# Side-chain chemistry in a nanobody against a phage tail collar protein

The target is a bacterial phage tail collar domain-containing protein.

Target sequence: MRRTSVITAALTGAFLAAAPAAHAGPEEYIGEIVTVGFNFCPRGTLEADGRLLPINQNQALFSLFGTQYGGDRRTNFALPDLRGRTIIGAGQGPGLPNYTIGQTGTAGSQSNNGKNGAPGARPASGEPLPYIALKQCIVTQGIYPSRN

Starting nanobody, numbered sequentially along the chain: QVQLVESGGGLVQAGGSLRLSCAASGFTDPIDFMAWFRRAPGKEREFVAAILTDDDSTYYADSVKGRFTISRDHAKNTVSLQMNSLRPEDTAVYYCAARTERRGPDGGPGLELYWGQGTRVTVSA

Modelled complex:
Amino acid sequence: MRRTSVITAALTGAFLAAAPAAHAGPEEYIGEIVTVGFNFCPRGTLEADGRLLPINQNQALFSLFGTQYGGDRRTNFALPDLRGRTIIGAGQGPGLPNYTIGQTGTAGSQSNNGKNGAPGARPASGEPLPYIALKQCIVTQGIYPSRN
Amino acid sequence: QVQLVESGGGLVQAGGSLRLSCAASGFTDPIDFMAWFRRAPGKEREFVAAILTDDDSTYYADSVKGRFTISRDHAKNTVSLQMNSLRPEDTAVYYCAARTERRGPDGGPGLELYWGQGTRVTVSA
Repeated sequence: MRRTSVITAALTGAFLAAAPAAHAGPEEYIGEIVTVGFNFCPRGTLEADGRLLPINQNQALFSLFGTQYGGDRRTNFALPDLRGRTIIGAGQGPGLPNYTIGQTGTAGSQSNNGKNGAPGARPASGEPLPYIALKQCIVTQGIYPSRN
Repeated sequence: QVQLVESGGGLVQAGGSLRLSCAASGFTDPIDFMAWFRRAPGKEREFVAAILTDDDSTYYADSVKGRFTISRDHAKNTVSLQMNSLRPEDTAVYYCAARTERRGPDGGPGLELYWGQGTRVTVSA
């Protein structure tokens, strides 16, 4: 009696389809800075507090930020620290100085480096400006941005 | 002017290997880092591997650690990606990327990588 009439059927149709990409709602770019009114940074973001991040766990963000906000460029890099800082546009507007991204500074004729923040320290000249503090968060998971 | 040219993509069976290459030319600023990214059908572009140009430190996405190796030819500004033990999930268009030091042409440093056009890798079951 014969065995092994093996009909070689081509294996068809059993490829696993990739699952659809899960979207977290509005598309945000990795490295985007978002301001929120609640007292925490949501999942997929980190507070802009100057912390060091390991490169081996944040390679996409490192490709965008480098060490322009700090870090050793080999094991880590820093986020910007926006706590207590006003954001200005980088670049050179007409009639204005050039500002490079990551540059920090203090306006006015005297700088207060915070070392002598004892009671009675003198503020810069002029009236104090009213402000409101909101949480500033950096998107760490999202769409990788590209130039057009 | 700036140009990144990938090569070495193709069709390969699961468990196989491929070697991708990327040649950089036309850069007037020093390249400080070179990388591979990929985009699978229906997914966002994701990081694969990177190498720093000053000391050849390397970084890998968790999904490719132990299987992929990035290397660089210092004399030619060429980066290579050796891909071993390939899986169907590695099917993607692979993009070479290069970043210059913090003086971009727009006056804004580090806003994006320069990109090649990509090379297709297909891993069949």

All structures and binding outcomes here are computed, not measured.

## 1. Gly110Ala

Gly110Ala, in CDR3, leaves predicted binding about the same. Neither glycine nor alanine makes lasting contact with the target, and a new contact elsewhere, between binder Asp106 and target Thr100, brings no evident benefit. The starting design remains the running best.

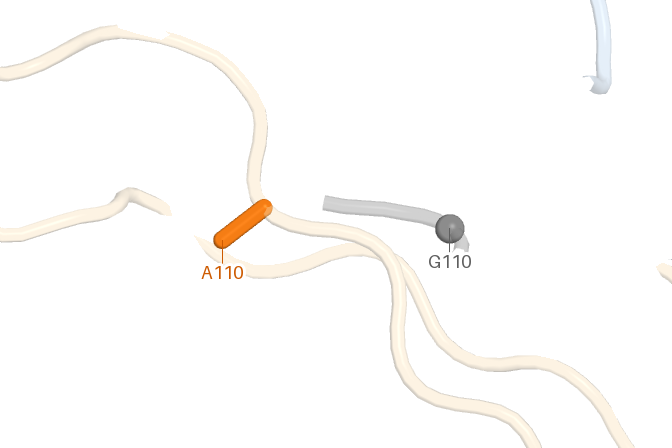
Gly110Ala, with the old side chain in gray overlaid on the new in orange; target residues, blue in other close-ups, are too distant to appear. Each close-up shows one of several predicted models, with close polar atoms joined by dashes; the text follows the consensus of the predictions, so the two can differ.

## 2. Ser57Ile

Ser57Ile, in CDR2, is predicted to strengthen binding. Serine only grazes target Arg74, whereas isoleucine packs against it. Arginine has a hydrocarbon stem beneath its charged tip, which probably suits the larger, nonpolar neighbor. This variant becomes the running best.

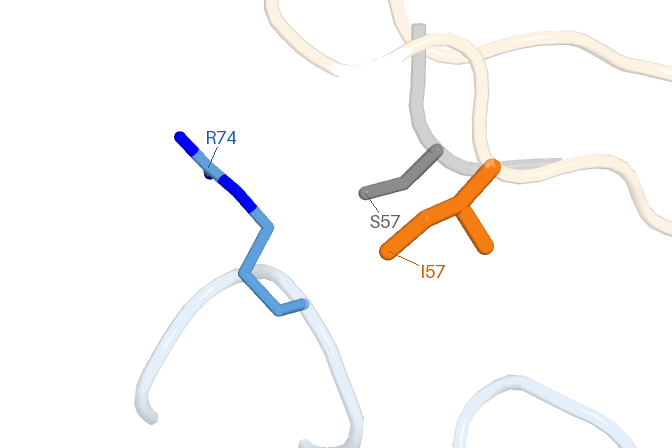
Ser57Ile beside target Arg74.

## 3. Phe33Met

The calculation shows no clear preference for or against Phe33Met, in CDR1. The phenylalanine ring rests on target Phe62 and Ser63, in a helical segment, while methionine keeps only the Ser63 contact. A flexible hydrophobic side chain seems adequate here, but Phe33 stays.

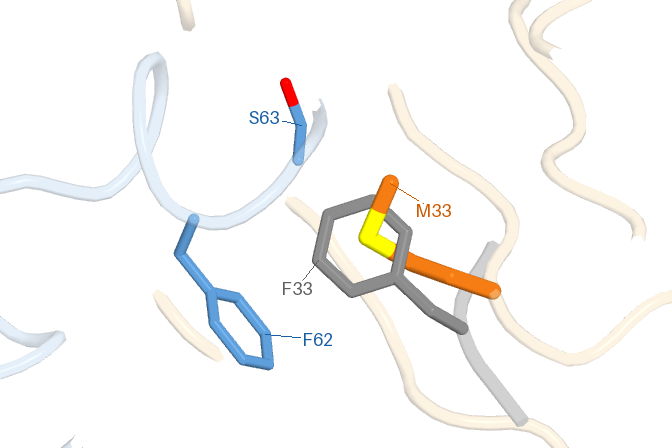
Phe33Met with target Phe62 and Ser63.

## 4. Glu112Tyr

The CDR3 substitution Glu112Tyr underperforms the running best in silico. Glutamate forms a salt bridge with target Arg147; tyrosine merely lies against that residue, and the nanobody shifts on the target. A neutral ring appears to be a poor replacement for the charge pair, so Glu112 is retained.

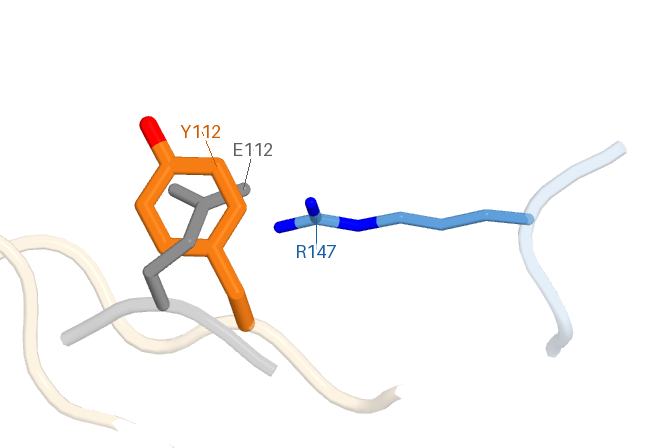
Glu112Tyr next to target Arg147.

## 5. Asp55Tyr

With Asp55Tyr in CDR2, the nanobody is predicted to bind worse. Aspartate both touches target Arg74 and pairs with its charge, while tyrosine preserves only the packing. Around target Arg73, binder Glu101 gains a salt bridge and the backbone of binder Asp32 loses a hydrogen bond. The missing salt bridge to Arg74 is a likely cause of the decline, and Asp55 stays.

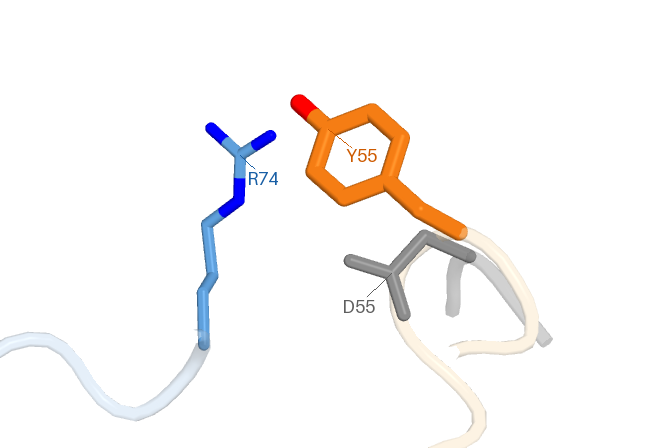
Asp55Tyr beside target Arg74.

## 6. Leu111Tyr

Leu111Tyr, in CDR3, is disfavored by the calculation. Leucine contacts target Phe65 and Gln68, whereas tyrosine sits against Phe65 and Gly66, with no hydrogen bond to the target. Binder Leu52 and Arg99 also lose their packing against target Phe62. In this sequence, accommodating the larger ring may come at the expense of neighboring contacts. The running best is unchanged.

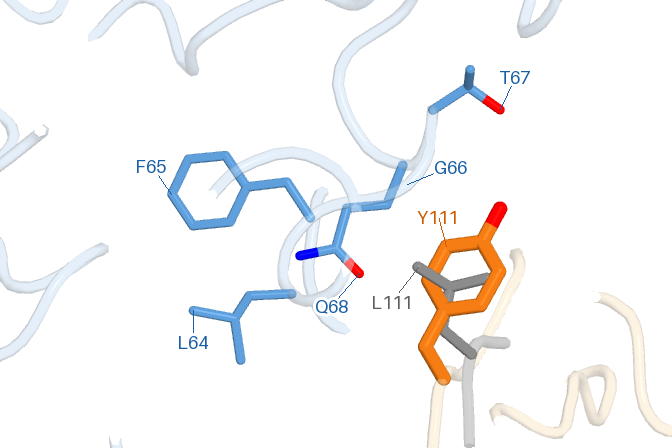
Leu111Tyr with the target segment from Leu64 to Gln68.

## 7. Gly108Arg

Gly108Arg, also in CDR3, is predicted to boost binding. Glycine has no stable contact with the target. Arginine hydrogen-bonds to the backbone of target Gln68, Ile101 and Gly102 and packs against Gly102 and Gln103, although binder Leu111 loses touch with target Phe65.

Loops often expose backbone carbonyls, and arginine carries hydrogen-bond donors at the end of a long side chain. That match plausibly explains the gain. Arg108 joins Ile57 in the running best.

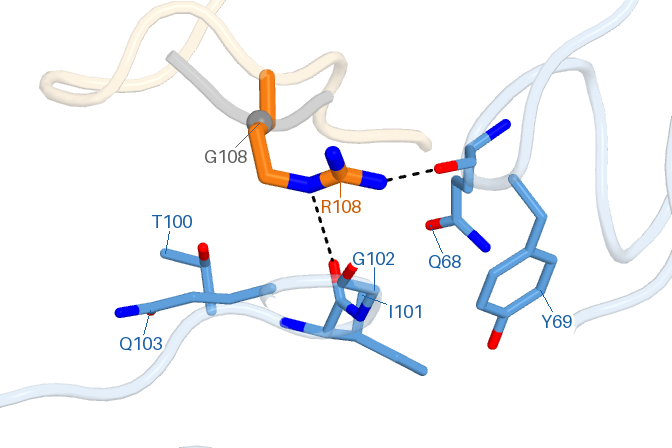
Gly108Arg among target Gln68, Tyr69 and Thr100 through Gln103.

## 8. Arg99Ile

The CDR3 substitution Arg99Ile is predicted to weaken binding severely. Arginine packs against target Phe62 and hydrogen-bonds to its backbone, despite lying near the positive charge of target Arg73. The isoleucine variant cannot be placed reliably on the target, so its contacts cannot be interpreted. Arg99 probably serves as an anchor that a shorter side chain without donors cannot replace, and it is kept.

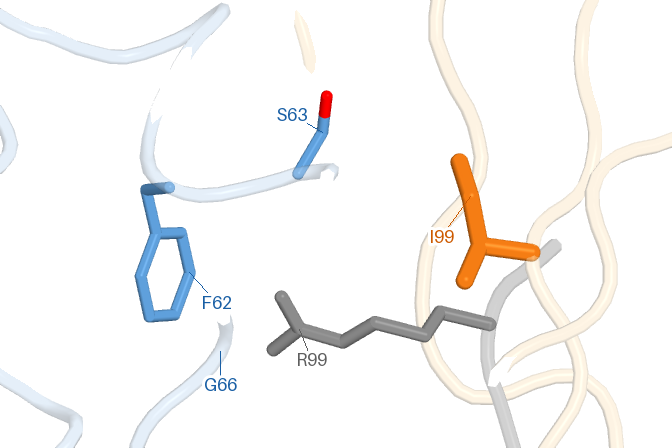
Arg99Ile with target Phe62, Ser63 and Gly66.

## 9. Asp106Arg

Reversing a CDR3 charge with Asp106Arg is predicted to diminish binding. Aspartate hydrogen-bonds to target Thr100, while arginine finds no lasting partner. Binder Arg108 also loses its hydrogen bonds to the backbone of target Gln68 and Ile101, and binder Arg45 loses contact with target Tyr144. Asp106 may help position the loop around Arg108, an arrangement that another positive charge could disturb. The substitution is dropped.

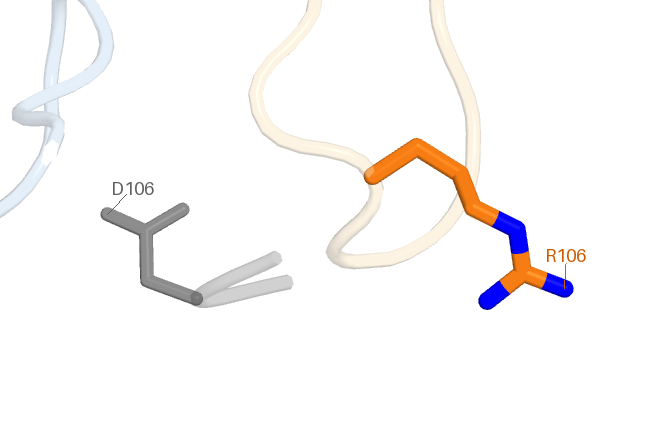
Asp106Arg, with the old binder overlaid on the new pose and no target residue near enough to draw.

## 10. Glu112Asp

Glu112Asp performs about as well as the running best in silico. Aspartate is a methylene shorter than glutamate but still forms the salt bridge to target Arg147. Set beside variant 4, this suggests that charge matters more than exact length at this CDR3 position. Glu112 remains.

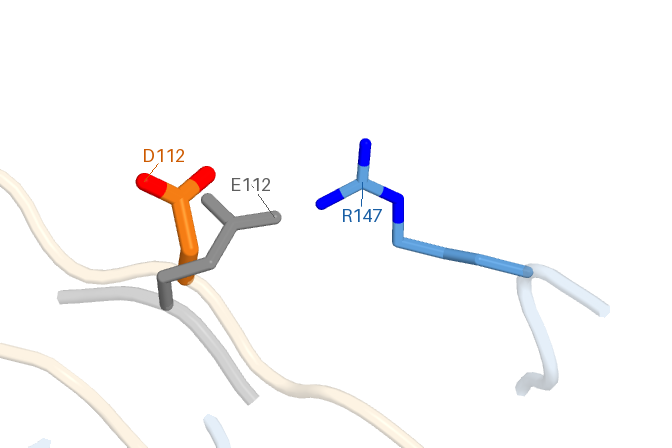
Glu112Asp next to target Arg147.

## 11. Leu111Tyr

Leu111Tyr, now made in a design carrying Arg108, outperforms the running best in silico. Leucine here contacts only target Gln68. Tyrosine spreads across target Phe65, Gly66 and Gln68 and hydrogen-bonds to both the backbone and side chain of Thr67. Elsewhere, binder Asp32 loses its backbone hydrogen bond to target Arg73, and binder Arg99 is no longer close to that like charge.

Only Gly108Arg separates this sequence from variant 6, so the value of tyrosine depends on that neighbor. Arg108 may hold CDR3 where tyrosine can both pack and form hydrogen bonds. Tyr111 is carried forward.

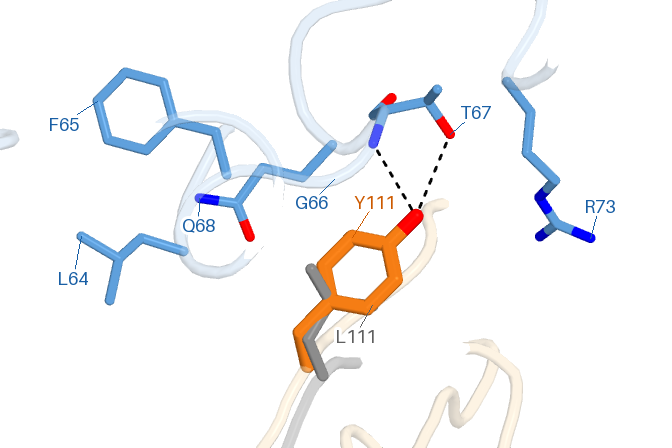
Leu111Tyr with target Leu64 through Gln68 and Arg73.

## 12. Glu101Tyr

The calculation disfavors Glu101Tyr, in CDR3. Glutamate forms a salt bridge with target Arg73, whereas tyrosine makes no persistent contact, and binder Pro109 no longer rests on target Gln68. Removing an acidic partner from a target arginine again seems costly. The running best keeps Glu101.

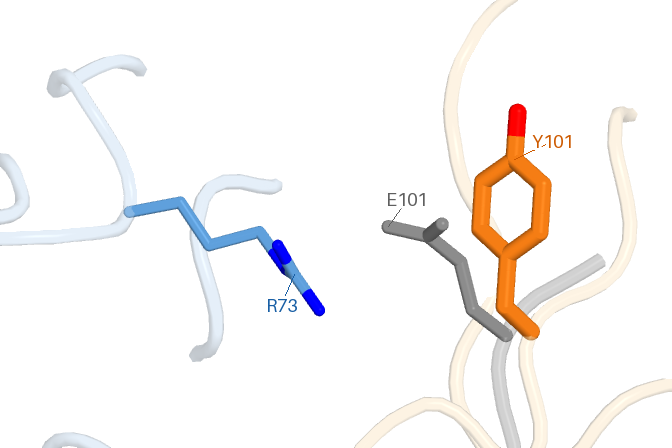
Glu101Tyr with target Arg73.

## 13. Glu112Tyr

Repeated with Arg108 and Tyr111 present, Glu112Tyr is predicted to bind worse than the running best. The salt bridge to target Arg147 again gives way to packing alone. Binder Leu52 loses contact with target Phe62, as does binder Tyr59 with target Asn56. Near target Arg73, binder Asp32 regains its backbone hydrogen bond, but the like charge of binder Arg99 also comes close. The same outcome in both backgrounds supports a preference for an acid, and Glu112 stays.

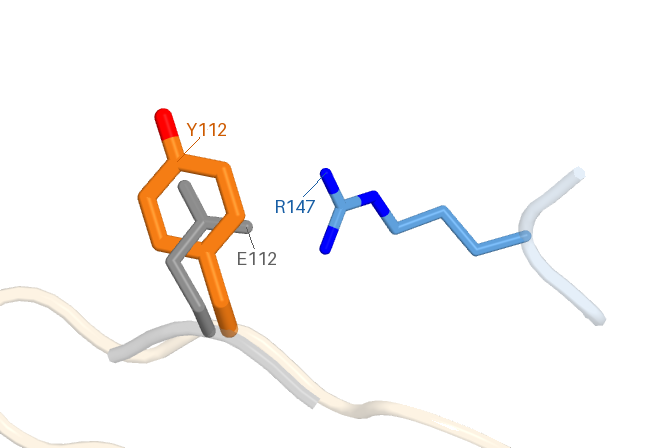
Glu112Tyr beside target Arg147.

## 14. Phe33Met

Phe33Met, made in the current running best, has little effect on predicted binding. This time methionine reaches both target Phe62 and Ser63, as phenylalanine does. Target Arg73 gains a hydrogen bond with the backbone of binder Asp32 and contact with binder Leu52, but is also near the positive charge of binder Arg99. Binder Tyr59 loses contact with target Asn56. An aromatic ring again appears optional at this CDR1 position, though the substitution is not adopted.

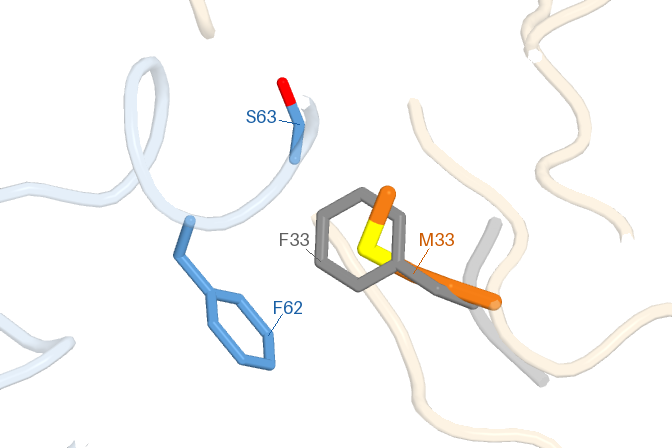
Phe33Met against target Phe62 and Ser63.

## 15. Leu52Ile

Predicted binding is essentially unchanged by Leu52Ile, in CDR2. Leucine packs against target Phe62, while isoleucine, which branches closer to the backbone, only brushes Phe62, Arg73 and Arg74. Close packing at this position may contribute little by itself. Leu52 is retained.

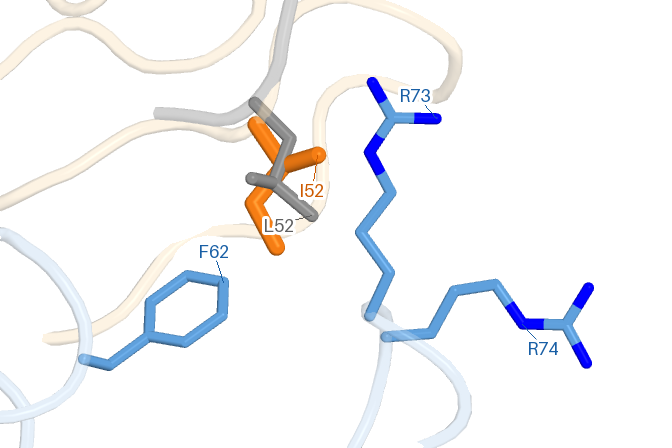
Leu52Ile with target Phe62, Arg73 and Arg74.

## 16. Leu113Lys

Leu113Lys, in CDR3, underperforms in silico. Both side chains pack against target Tyr144, and lysine adds a hydrogen bond to it, so the contacts alone do not explain the result. Binder Phe37 and Trp115 also surround Tyr144, and drawing a charge out of water into this nonpolar setting may cost more than the hydrogen bond returns. Leu113 stays.

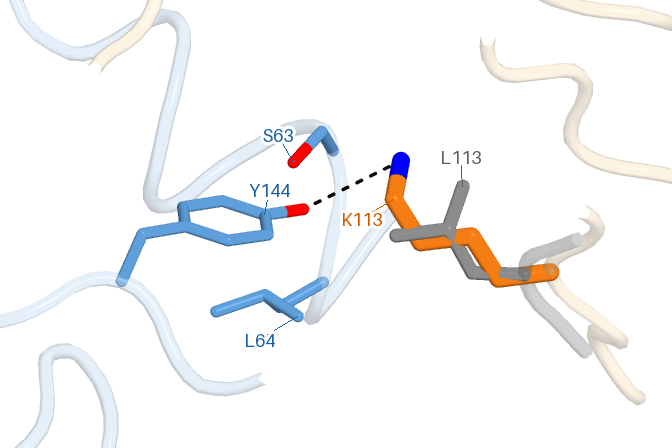
Leu113Lys with target Ser63, Leu64 and Tyr144.

## The final design and what the target wants

The overall best is variant 11, which carries Ser57Ile, Gly108Arg and Leu111Tyr. It is predicted to bind far better than the starting design, and its interface is modelled with moderate confidence.

Final sequence: QVQLVESGGGLVQAGGSLRLSCAASGFTDPIDFMAWFRRAPGKEREFVAAILTDDDITYYADSVKGRFTISRDHAKNTVSLQMNSLRPEDTAVYYCAARTERRGPDGRPGYELYWGQGTRVTVSA

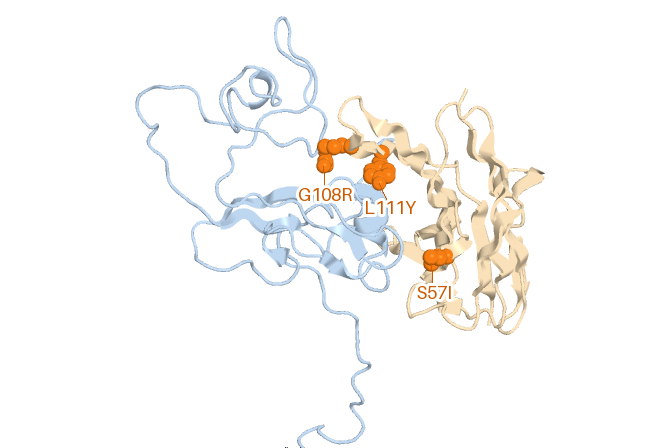
The final complex, with the target in pale blue, the binder in pale orange and the side chains that differ from the start as orange spheres.

The predictions favor acidic side chains facing the target's arginines: binder Asp55 with Arg74, Glu101 with Arg73, and either glutamate or aspartate at position 112 with Arg147. Binder Asp54 also pairs with Arg73, though no variant tests it.

Where the target offers its backbone, the predictions favor long side chains that both pack and hydrogen-bond. Binder Arg99 engages target Phe62, and binder Arg108 reaches target Gln68 and Gly102, apparently supported by the neighboring Asp106. Binder Tyr111 covers target Phe65 through Gln68, but is favored only with Arg108 present.

Nonpolar side chains are favored at binder position 57, against target Arg74, and at position 113, against target Tyr144. Binder positions 33 and 52 tolerate the hydrophobic alternatives tried, and position 110 tolerates alanine. The calculations argue against trading salt-bridging acids for tyrosine, placing a positive charge at binder position 106 or 113, and, most strongly, replacing Arg99 with a nonpolar residue such as isoleucine.